The starting design was a 79-residue helical minibinder set against an SGNH hydrolase-type esterase.

Target sequence: MKIVCLGDSLTYGFGVSRSNSWTNIVNKETRLEIVNKGINGDTTSGMLVRFNEDVVKNSPDIVFIMGGTNDFIAGAGNEVINSNIMAMVHQSYSKNIIPIIGIPLKPDIPNIREDWSCFTDFNIVSQKLESYSYWIKKFCMTFNTNFVDFYSEYNKNMELEGYKKLYFDGLHPTKEGHRIMADIFINSINKYIEEL

Starting binder: SREALKRAYSELLIEFLERLAEEVPDDDIDKLKEVLYRAMDVAMDIDDEELYDRIAELMNSLHMRSLAAEAAADDDDDD

Computed backbone of the complex, before any changes:
């Protein structure tokens, strides 16, 4: 079973070696063939523009779509991300590709790099991500589409003091963070694949 | 060849960064992390996957070291 992962730096695995990225862990530990199409800094608009080239032309069984963090950092409203996700889900179904939506993990706001927080209010980014998480769950329920909830699950079992073990810079996952993402993804996908 | 020369420079660069990480004072770890972020971006831009992987491993090691140093400092009561 072939899965294309379309996304940004959280999909690319920026900050860890490729062998320690969550997509590569999934590829090694399961029978899934993972094609990583993460691009650092990408937005949901950028993902939509390249959807045909990076997803459709790879002929996957499943596309995993995870974005929005960079959109919100750039100041986009939720309606832009929601619209782009809906468009990509529609394109997936029109090509007989099963879409699965990734809800991005929460930033560790107190530990966001100063050179980023000087220009972006990450409390607003976090509020928009929370609203997006709610919207995706309702959207997926309405359209019978599956999701993977990194937003709720990534740091669920960690005290706030331990968050530096999970993020380099308040945004990008550490090696341990990528292990956690891989476990969450595998647990979610195994449920959905059993239903297919 | 140009490719052989790039590999030699990449090896010298990573050895230098590893030495720098061994010597960096705890107060300067964040500055070195900024250098490593840029080095990873460059490695990606030139498609040097091996260089990227080694720099990323160094980043993770340095980050874990800074957490250990913070824990030790908290146990060090100057009273």
């Amino acid at each position: 079973m072939k899965i294309v992962c379309l996304g940004d730096s959280l999909t690319y695995g920026f900050g860890v070696s490729r062998s320690n990225s969550w997509t590569n862990i999934v590829n090694k530990e399961t029978r899934l063939e993972i094609v990583n199409k993460g691009i650092n800094g990408d937005t949901t608009s950028g993902m939509l523009v390249r959807f045909n080239e990076d997803v459709v032309k790879n002929s996957p069984d499943i596309v995993f779509i995870m974005g929005g963090t960079n959109d919100f950092i750039a100041g986009a409203g939720n309606e832009v991300i929601n619209s782009n996700i809906m468009a990509m889900v529609h394109q997936s179904y029109s090509k007989n590709i099963i879409p699965i939506i990734g809800i991005p993990l929460k930033p560790d706001i107190p530990n966001i790099r100063e050179d980023w927080s000087c220009f972006t209010d990450f409390n607003i980014v976090s509020q928009k991500l929370e609203s997006y998480s709610y919207w995706i769950k309702k959207f997926c329920m309405t359209f019978n589409t599956n999701f993977v909830d990194f937003y709720s699950e990534y740091n669920k079992n960690m005290e706030l003091e331990g968050y530096k073990k999970l993020y380099f810079d308040g945004l990008h996952p550490t090696k341990e963070g990528h292990r956690i993402m891989a476990d969450i993804f595998i647990n979610s996908i195994n449920k959905y694949i059993e239903e297919l | 060849s140009r490719e052989a020369l790039k590999r030699a420079y990449s090896e010298l660069l990573i050895e230098f960064l590893e030495r720098l990480a061994e010597e960096v004072p705890d107060d300067d770890i964040d500055k070195l992390k900024e250098v490593l972020y840029r080095a990873m971006d460059v490695a990606m831009d030139i498609d040097d996957e091996e260089l990227y992987d080694r720099i990323a491993e160094l980043m993770n090691s340095l980050h874990m070291r800074s957490l250990a140093a913070e824990a030790a400092a908290d146990d060090d009561d100057d009273d």

The binder's second helix laid Tyr37, Met40 and Met44 around the target's loop residue Phe14. Its third helix ran from target Arg18, paired with binder Glu49 and Asp53, past the target's Gly13 to Ser17 loop and on to target Phe168 and Lys164. All structures and outcomes here came from computation, not from experiment. Each mutant was built on and compared with the best design so far, called the parent.

## Mutant 1

Where Met44Leu, Ala56Leu and His63Gln were made, the binder's predicted affinity fell steeply. In the parent, Met44 lay against target Tyr12 and Phe14, Ala56 against target Val16, and His63 hydrogen-bonded to the target backbone at Lys164 and Tyr167. The mutant could not be placed reliably, and no single swap could be blamed.

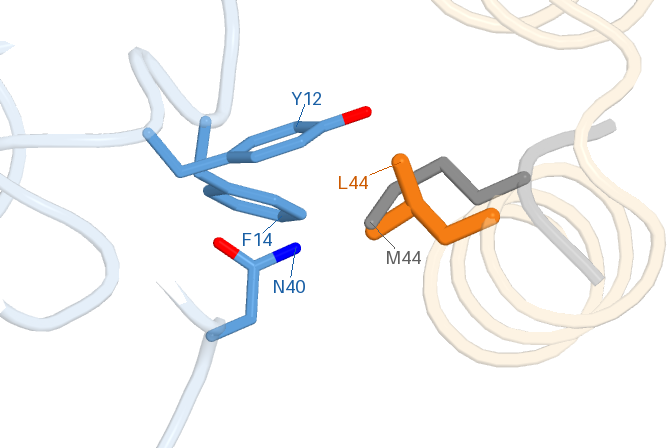
Met44Leu is shown near target Tyr12, Phe14 and Asn40, with the old side chain gray, the new one orange and target residues blue. Only one of the repeated predictions is pictured each time, with dashes for its possible hydrogen bonds; the text counts only contacts that most of the models share.

## Mutant 2

As far as binding the target went, Tyr37Val with Tyr52Leu was predicted to be highly detrimental. Tyr37 had touched target Phe14 and hydrogen-bonded to Asp169, while binder Tyr52 had bonded to the target backbone at Gly13, Gly15 and Val16. Neither replacement offered a ring or a hydroxyl, which may explain why no dependable pose emerged.

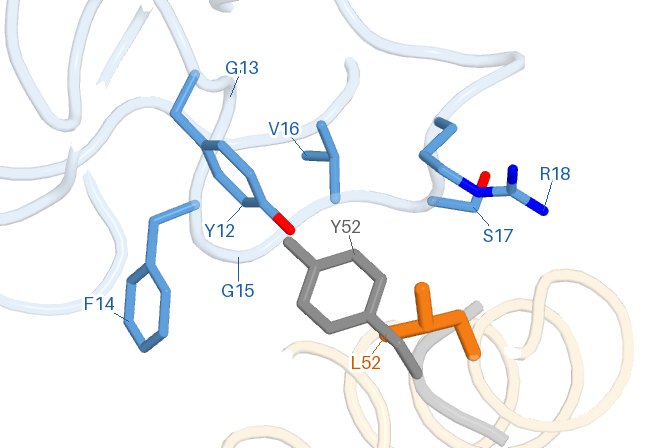
Tyr52Leu is overlaid on the parent's pose beside target Tyr12 through Arg18.

## Mutant 3

Once Met40Gly, Glu49Pro and Asp53Glu were introduced, the binder was expected to hold the target far more loosely. Met40 had covered target Phe14 and Gly15, and both binder acids had formed salt bridges with target Arg18. The mutant's placement was uncertain. Glycine and proline can both destabilize helices, and here they also removed a packing surface and a charge.

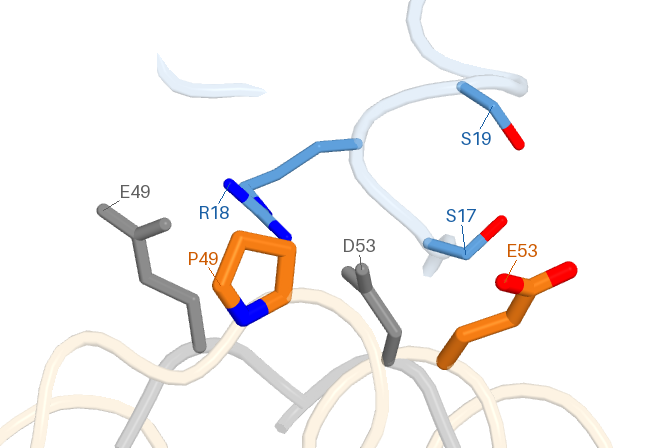
Asp53Glu and Glu49Pro are overlaid on the parent's pose near target Ser17, Arg18 and Ser19.

## Mutant 4

Where Glu49Lys and Glu57Ser were made, computed affinity dropped sharply. Glu57 had rested on target Ser17, and binder Glu49 had paired with target Arg18. Lysine plausibly turned that attraction into repulsion, though there was no trustworthy pose to confirm it.

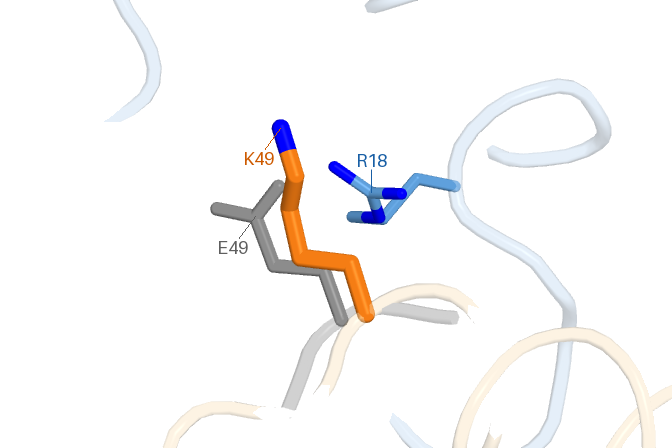
Glu49Lys is overlaid on the parent's pose next to target Arg18.

## Mutant 5

For predicted binding, Glu49Pro with His63Phe was strongly detrimental. Proline could not keep the salt bridge to target Arg18, and phenylalanine lacked the ring nitrogens that let histidine bond to the target backbone at Lys164 and Tyr167. Either loss on the third helix might have been why no convincing complex formed.

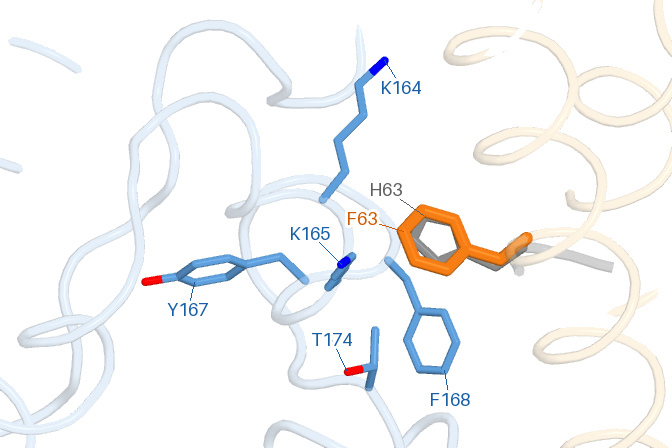
His63Phe is overlaid on the parent's pose near target Lys164, Tyr167 and Phe168.

## Mutant 6

Once Met44Ile and Asn60Glu were introduced, the binder was predicted to bind more tightly. Ile44 kept the hydrophobic contact with target Tyr12 and Phe14. Binder Glu60 gave up a hydrogen bond to target Gly15 but kept the one to the backbone of Lys175 and now lay against that lysine, whose positive charge may suit an acid. Binder Asp41 also reached target Phe14. Both swaps passed into the new parent, their separate contributions unknown.

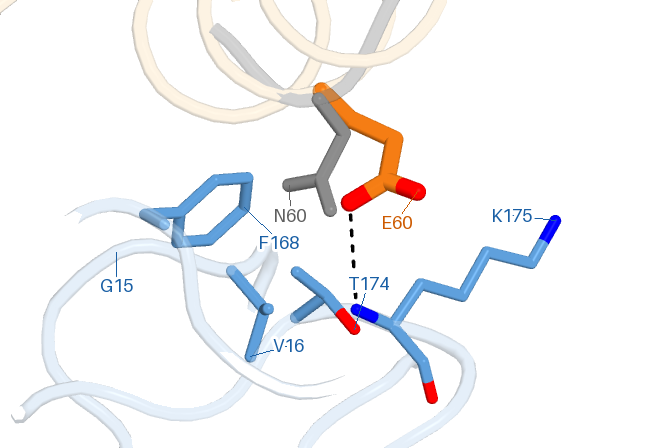
Asn60Glu is shown with target Gly15, Phe168 and Lys175.

## Mutant 7

Where Glu34Leu and Ala56Arg were made, modelled affinity plunged. Glu34, on the second helix, had formed a salt bridge with target Arg113, despite lying near the like-charged Asp115. Binder Ala56 had sat against target Val16 and Ser17, where arginine was probably too bulky. Without a reliable pose, lost charge and crowding could not be told apart.

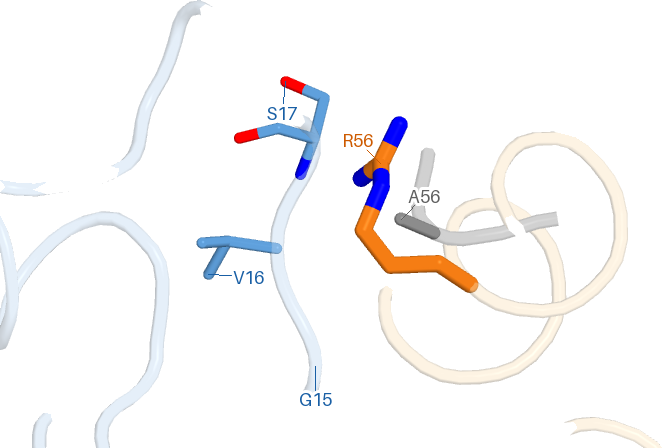
Ala56Arg is shown beside target Gly15, Val16 and Ser17.

## Mutant 8

As far as computed binding went, Tyr52Met, Glu60Arg and His63Tyr together were very harmful. The binder shifted, with Met52 only grazing the target loop that tyrosine had hydrogen-bonded. Binder Arg60 lost target Lys175, and binder Glu49 lost its salt bridge to target Arg18. The new Tyr63 spread over a broad patch and bonded to target Asp108, but these added contacts evidently did not compensate.

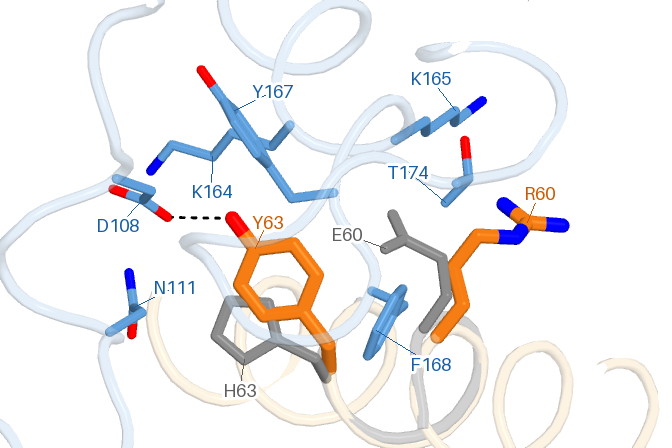
His63Tyr and Glu60Arg are shown near target Asp108, Phe168 and Thr174, with the parent overlaid on the new pose.

## Mutant 9

Once Ala56Leu and Glu70Asn were in place, the binder was expected to bind much more weakly. Leucine added bulk where alanine had met target Val16 and Ser17, and asparagine removed the charge that had paired with target Lys164. Both were plausible causes, but the mutant had no settled position to inspect.

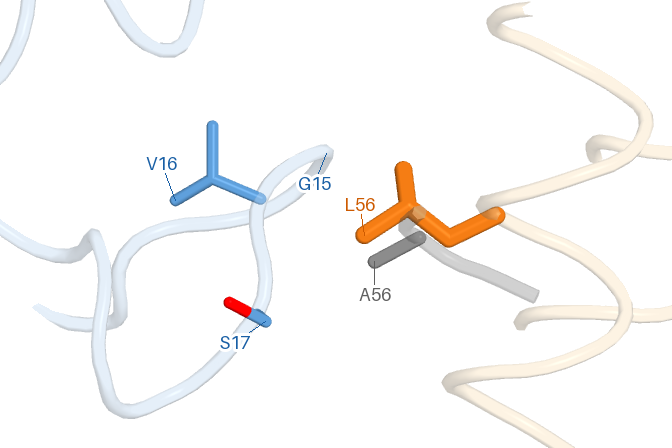
Ala56Leu is shown beside target Gly15, Val16 and Ser17.

## Mutant 10

Where Asp41Glu, Glu49His and Ala56Thr were made, predicted affinity fell a long way. The swaps lengthened a side chain touching target Phe14, removed an acid from target Arg18, and set a branched residue against target Val16 and Ser17. No credible pose showed which mattered most.

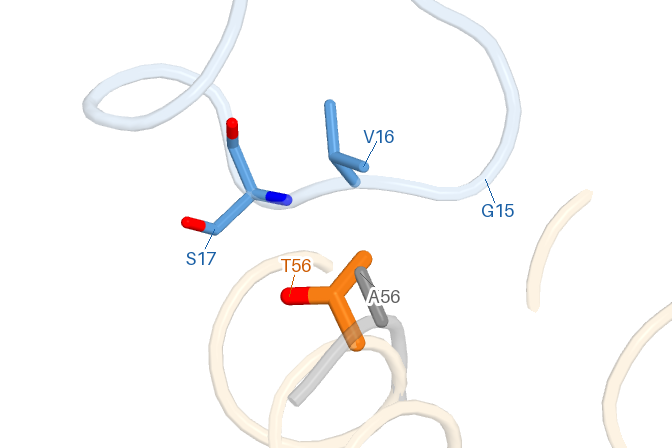
Ala56Thr is overlaid on the parent's pose beside target Gly15, Val16 and Ser17.

## Mutant 11

As far as binding the target went, Tyr37Phe was predicted to be beneficial. Removing the hydroxyl cost the hydrogen bond to target Asp169, yet the ring still touched that residue and target Phe14, and now met target Phe168 and His172 too. Binder Tyr52 also gained contact with target Phe14. This largely aromatic site seemed to value ring packing above the polar bond, and the mutant became the parent.

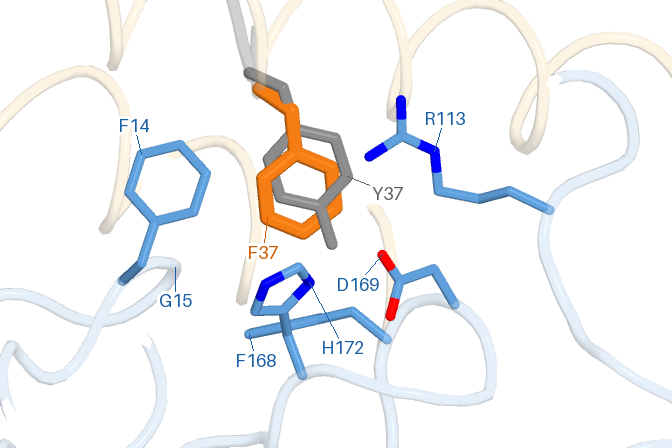
Tyr37Phe is shown among target Phe14, Phe168, Asp169 and His172.

## Mutant 12

Once Tyr52Ala was introduced, the binder was modelled as binding more loosely. Tyrosine had nestled against target Tyr12, Phe14 and Val16 while bonding to the backbone of Gly13, Gly15 and Val16. Alanine made no lasting contact, presumably being too short to reach from the third helix into that loop.

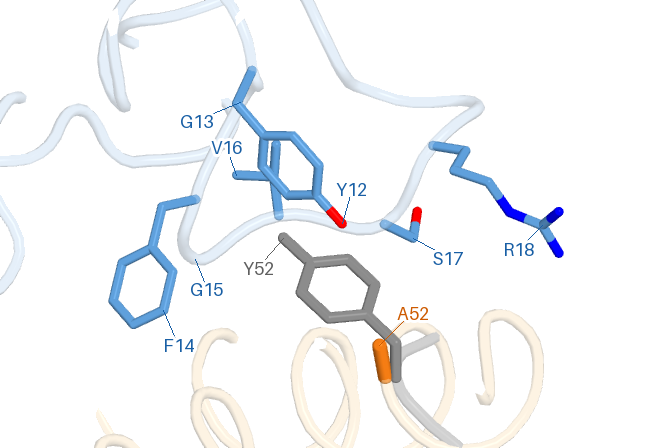
Tyr52Ala is shown with target Tyr12 through Arg18.

## Mutant 13

Where Ile44Met, Met59Phe and Glu60Thr were made, computed affinity declined. The restored Met44 additionally reached target Asn40, and binder Phe59 stayed on target Phe168. The shorter Thr60, however, lost target Phe168 and the backbone bond to Lys175, and binder Lys33 lost its backbone bond to target Phe168. Those losses may have outweighed the new packing.

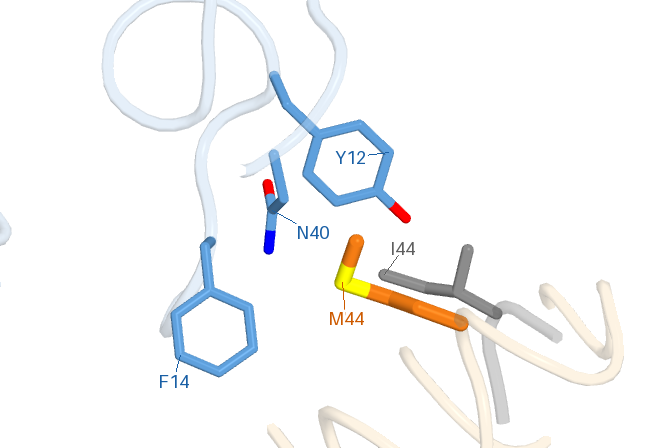
Ile44Met is shown with target Tyr12, Phe14 and Asn40.

## Mutant 14

For predicted binding, the combination of Tyr9Phe, Glu57Asp and Met64Gln was beneficial. Binder positions 9, on the first helix, and 64, on the third, had no stable target contact before or after, and Asp57 merely brushed target Ser17. Elsewhere, binder Glu34 settled against target Arg113 and binder His63 against target Thr174. The swaps' own contacts did not explain the gain, but all three were carried forward.

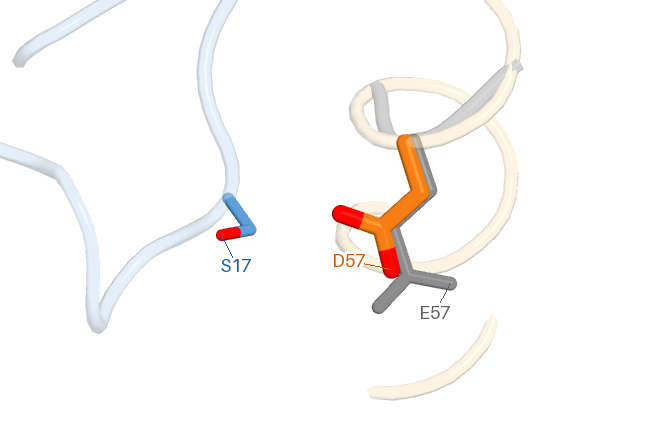
Glu57Asp is shown near target Ser17.

## Mutant 15

Once Ala56Ile and Met59Ser were introduced, the binder was expected to grip the target far less tightly. Ile56 added contact with target Gly15, whereas Ser59 no longer reached target Phe168. Binder Phe37 also lost target His172, and binder Tyr52 lost target Phe14. Extra bulk at 56 may have disturbed those rings, though losing the methionine could have mattered as much.

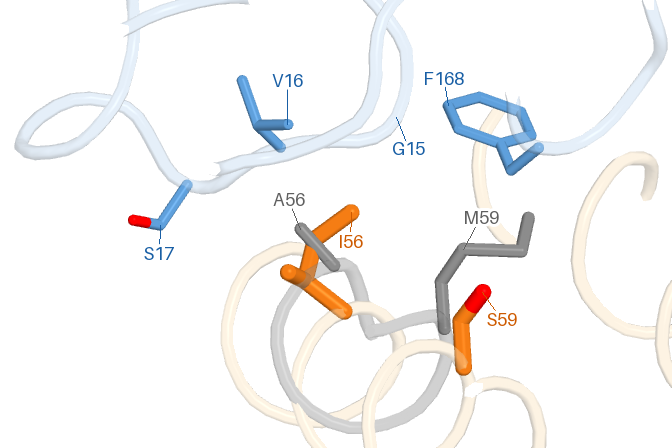
Ala56Ile and Met59Ser are shown with target Gly15, Val16, Ser17 and Phe168.

## Mutant 16

Where Leu5Ala, Ile29Pro and Lys31Glu were made, modelled affinity sank heavily. None of these binder positions steadily touched the target in either design, and the lost contact between binder Glu34 and target Arg113 explained little. A smaller hydrophobic residue in the first helix and a proline in the second may instead have weakened the binder's fold.

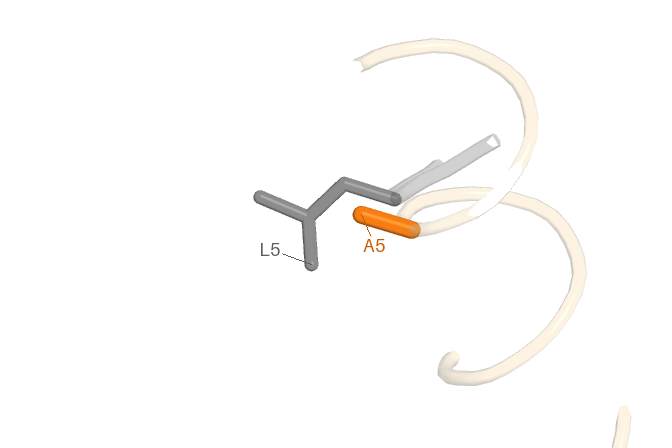
Leu5Ala is shown with no target residue near enough to draw.

## Mutant 17

As far as binding the target went, Tyr52Ile was predicted to be severely detrimental. Isoleucine only skimmed target Tyr12, Val16 and Arg18 and made none of tyrosine's hydrogen bonds to the loop backbone. Binder Phe37 lost target His172, and a new salt bridge from binder Asp47 to target Arg18 did not rescue the mutant. Hydrophobic character alone was apparently insufficient here.

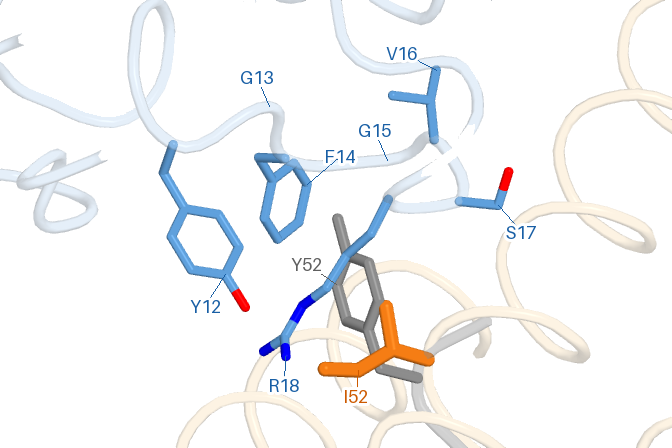
Tyr52Ile is shown with target Tyr12 through Arg18.

## Mutant 18

Once Phe37Ala was introduced, the binder was predicted to bind far more loosely. The ring had bridged target Phe14, Phe168, Asp169 and His172, a space that a methyl group presumably could not fill. This swap alone left the binder without a dependable pose.

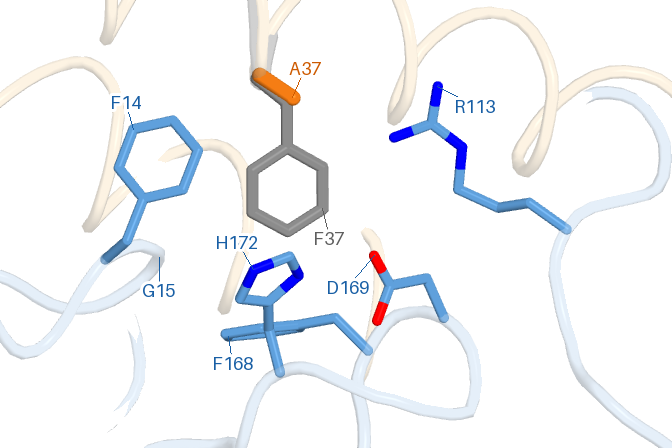
Phe37Ala is overlaid on the parent's pose among target Phe14, Phe168, Asp169 and His172.

## The resulting design

The best design was mutant 14, which carried Tyr9Phe, Tyr37Phe, Met44Ile, Glu57Asp, Asn60Glu and Met64Gln. It had a confidently modelled interface and was predicted to bind far better than the start.

Final binder: SREALKRAFSELLIEFLERLAEEVPDDDIDKLKEVLFRAMDVAIDIDDEELYDRIADLMESLHQRSLAAEAAADDDDDD

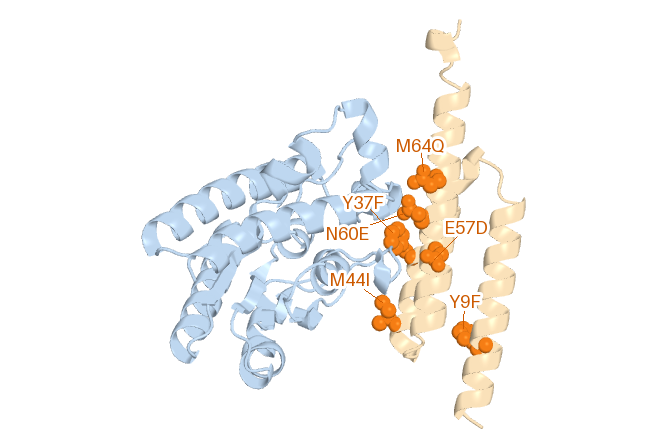
The final complex is shown with the target pale blue, the binder pale orange and side chains changed from the start as orange spheres.

Against this target, the predictions most clearly favored two aromatic anchors on the binder, each tested by single swaps. Position 37 did best with phenylalanine, set between target Phe14 and Phe168. Position 52 did best with tyrosine, which both packed against the target's Gly13 to Val16 loop and hydrogen-bonded to its backbone.

The other preferences came from combined swaps and were less certain. Favored designs kept hydrophobic Met40 and Ile44 over target Phe14, Met59 on target Phe168, a small Ala56 against target Val16, and His63 bonded to the target backbone. They also set acids against basic target residues: binder Glu49 and Asp53 at Arg18, binder Glu60 at Lys175, and binder Glu70 at Lys164. The predictions argued against small or aliphatic residues at either anchor and, more tentatively, against enlarging position 56, removing the acid at 49, or putting proline or glycine into the binder's helices.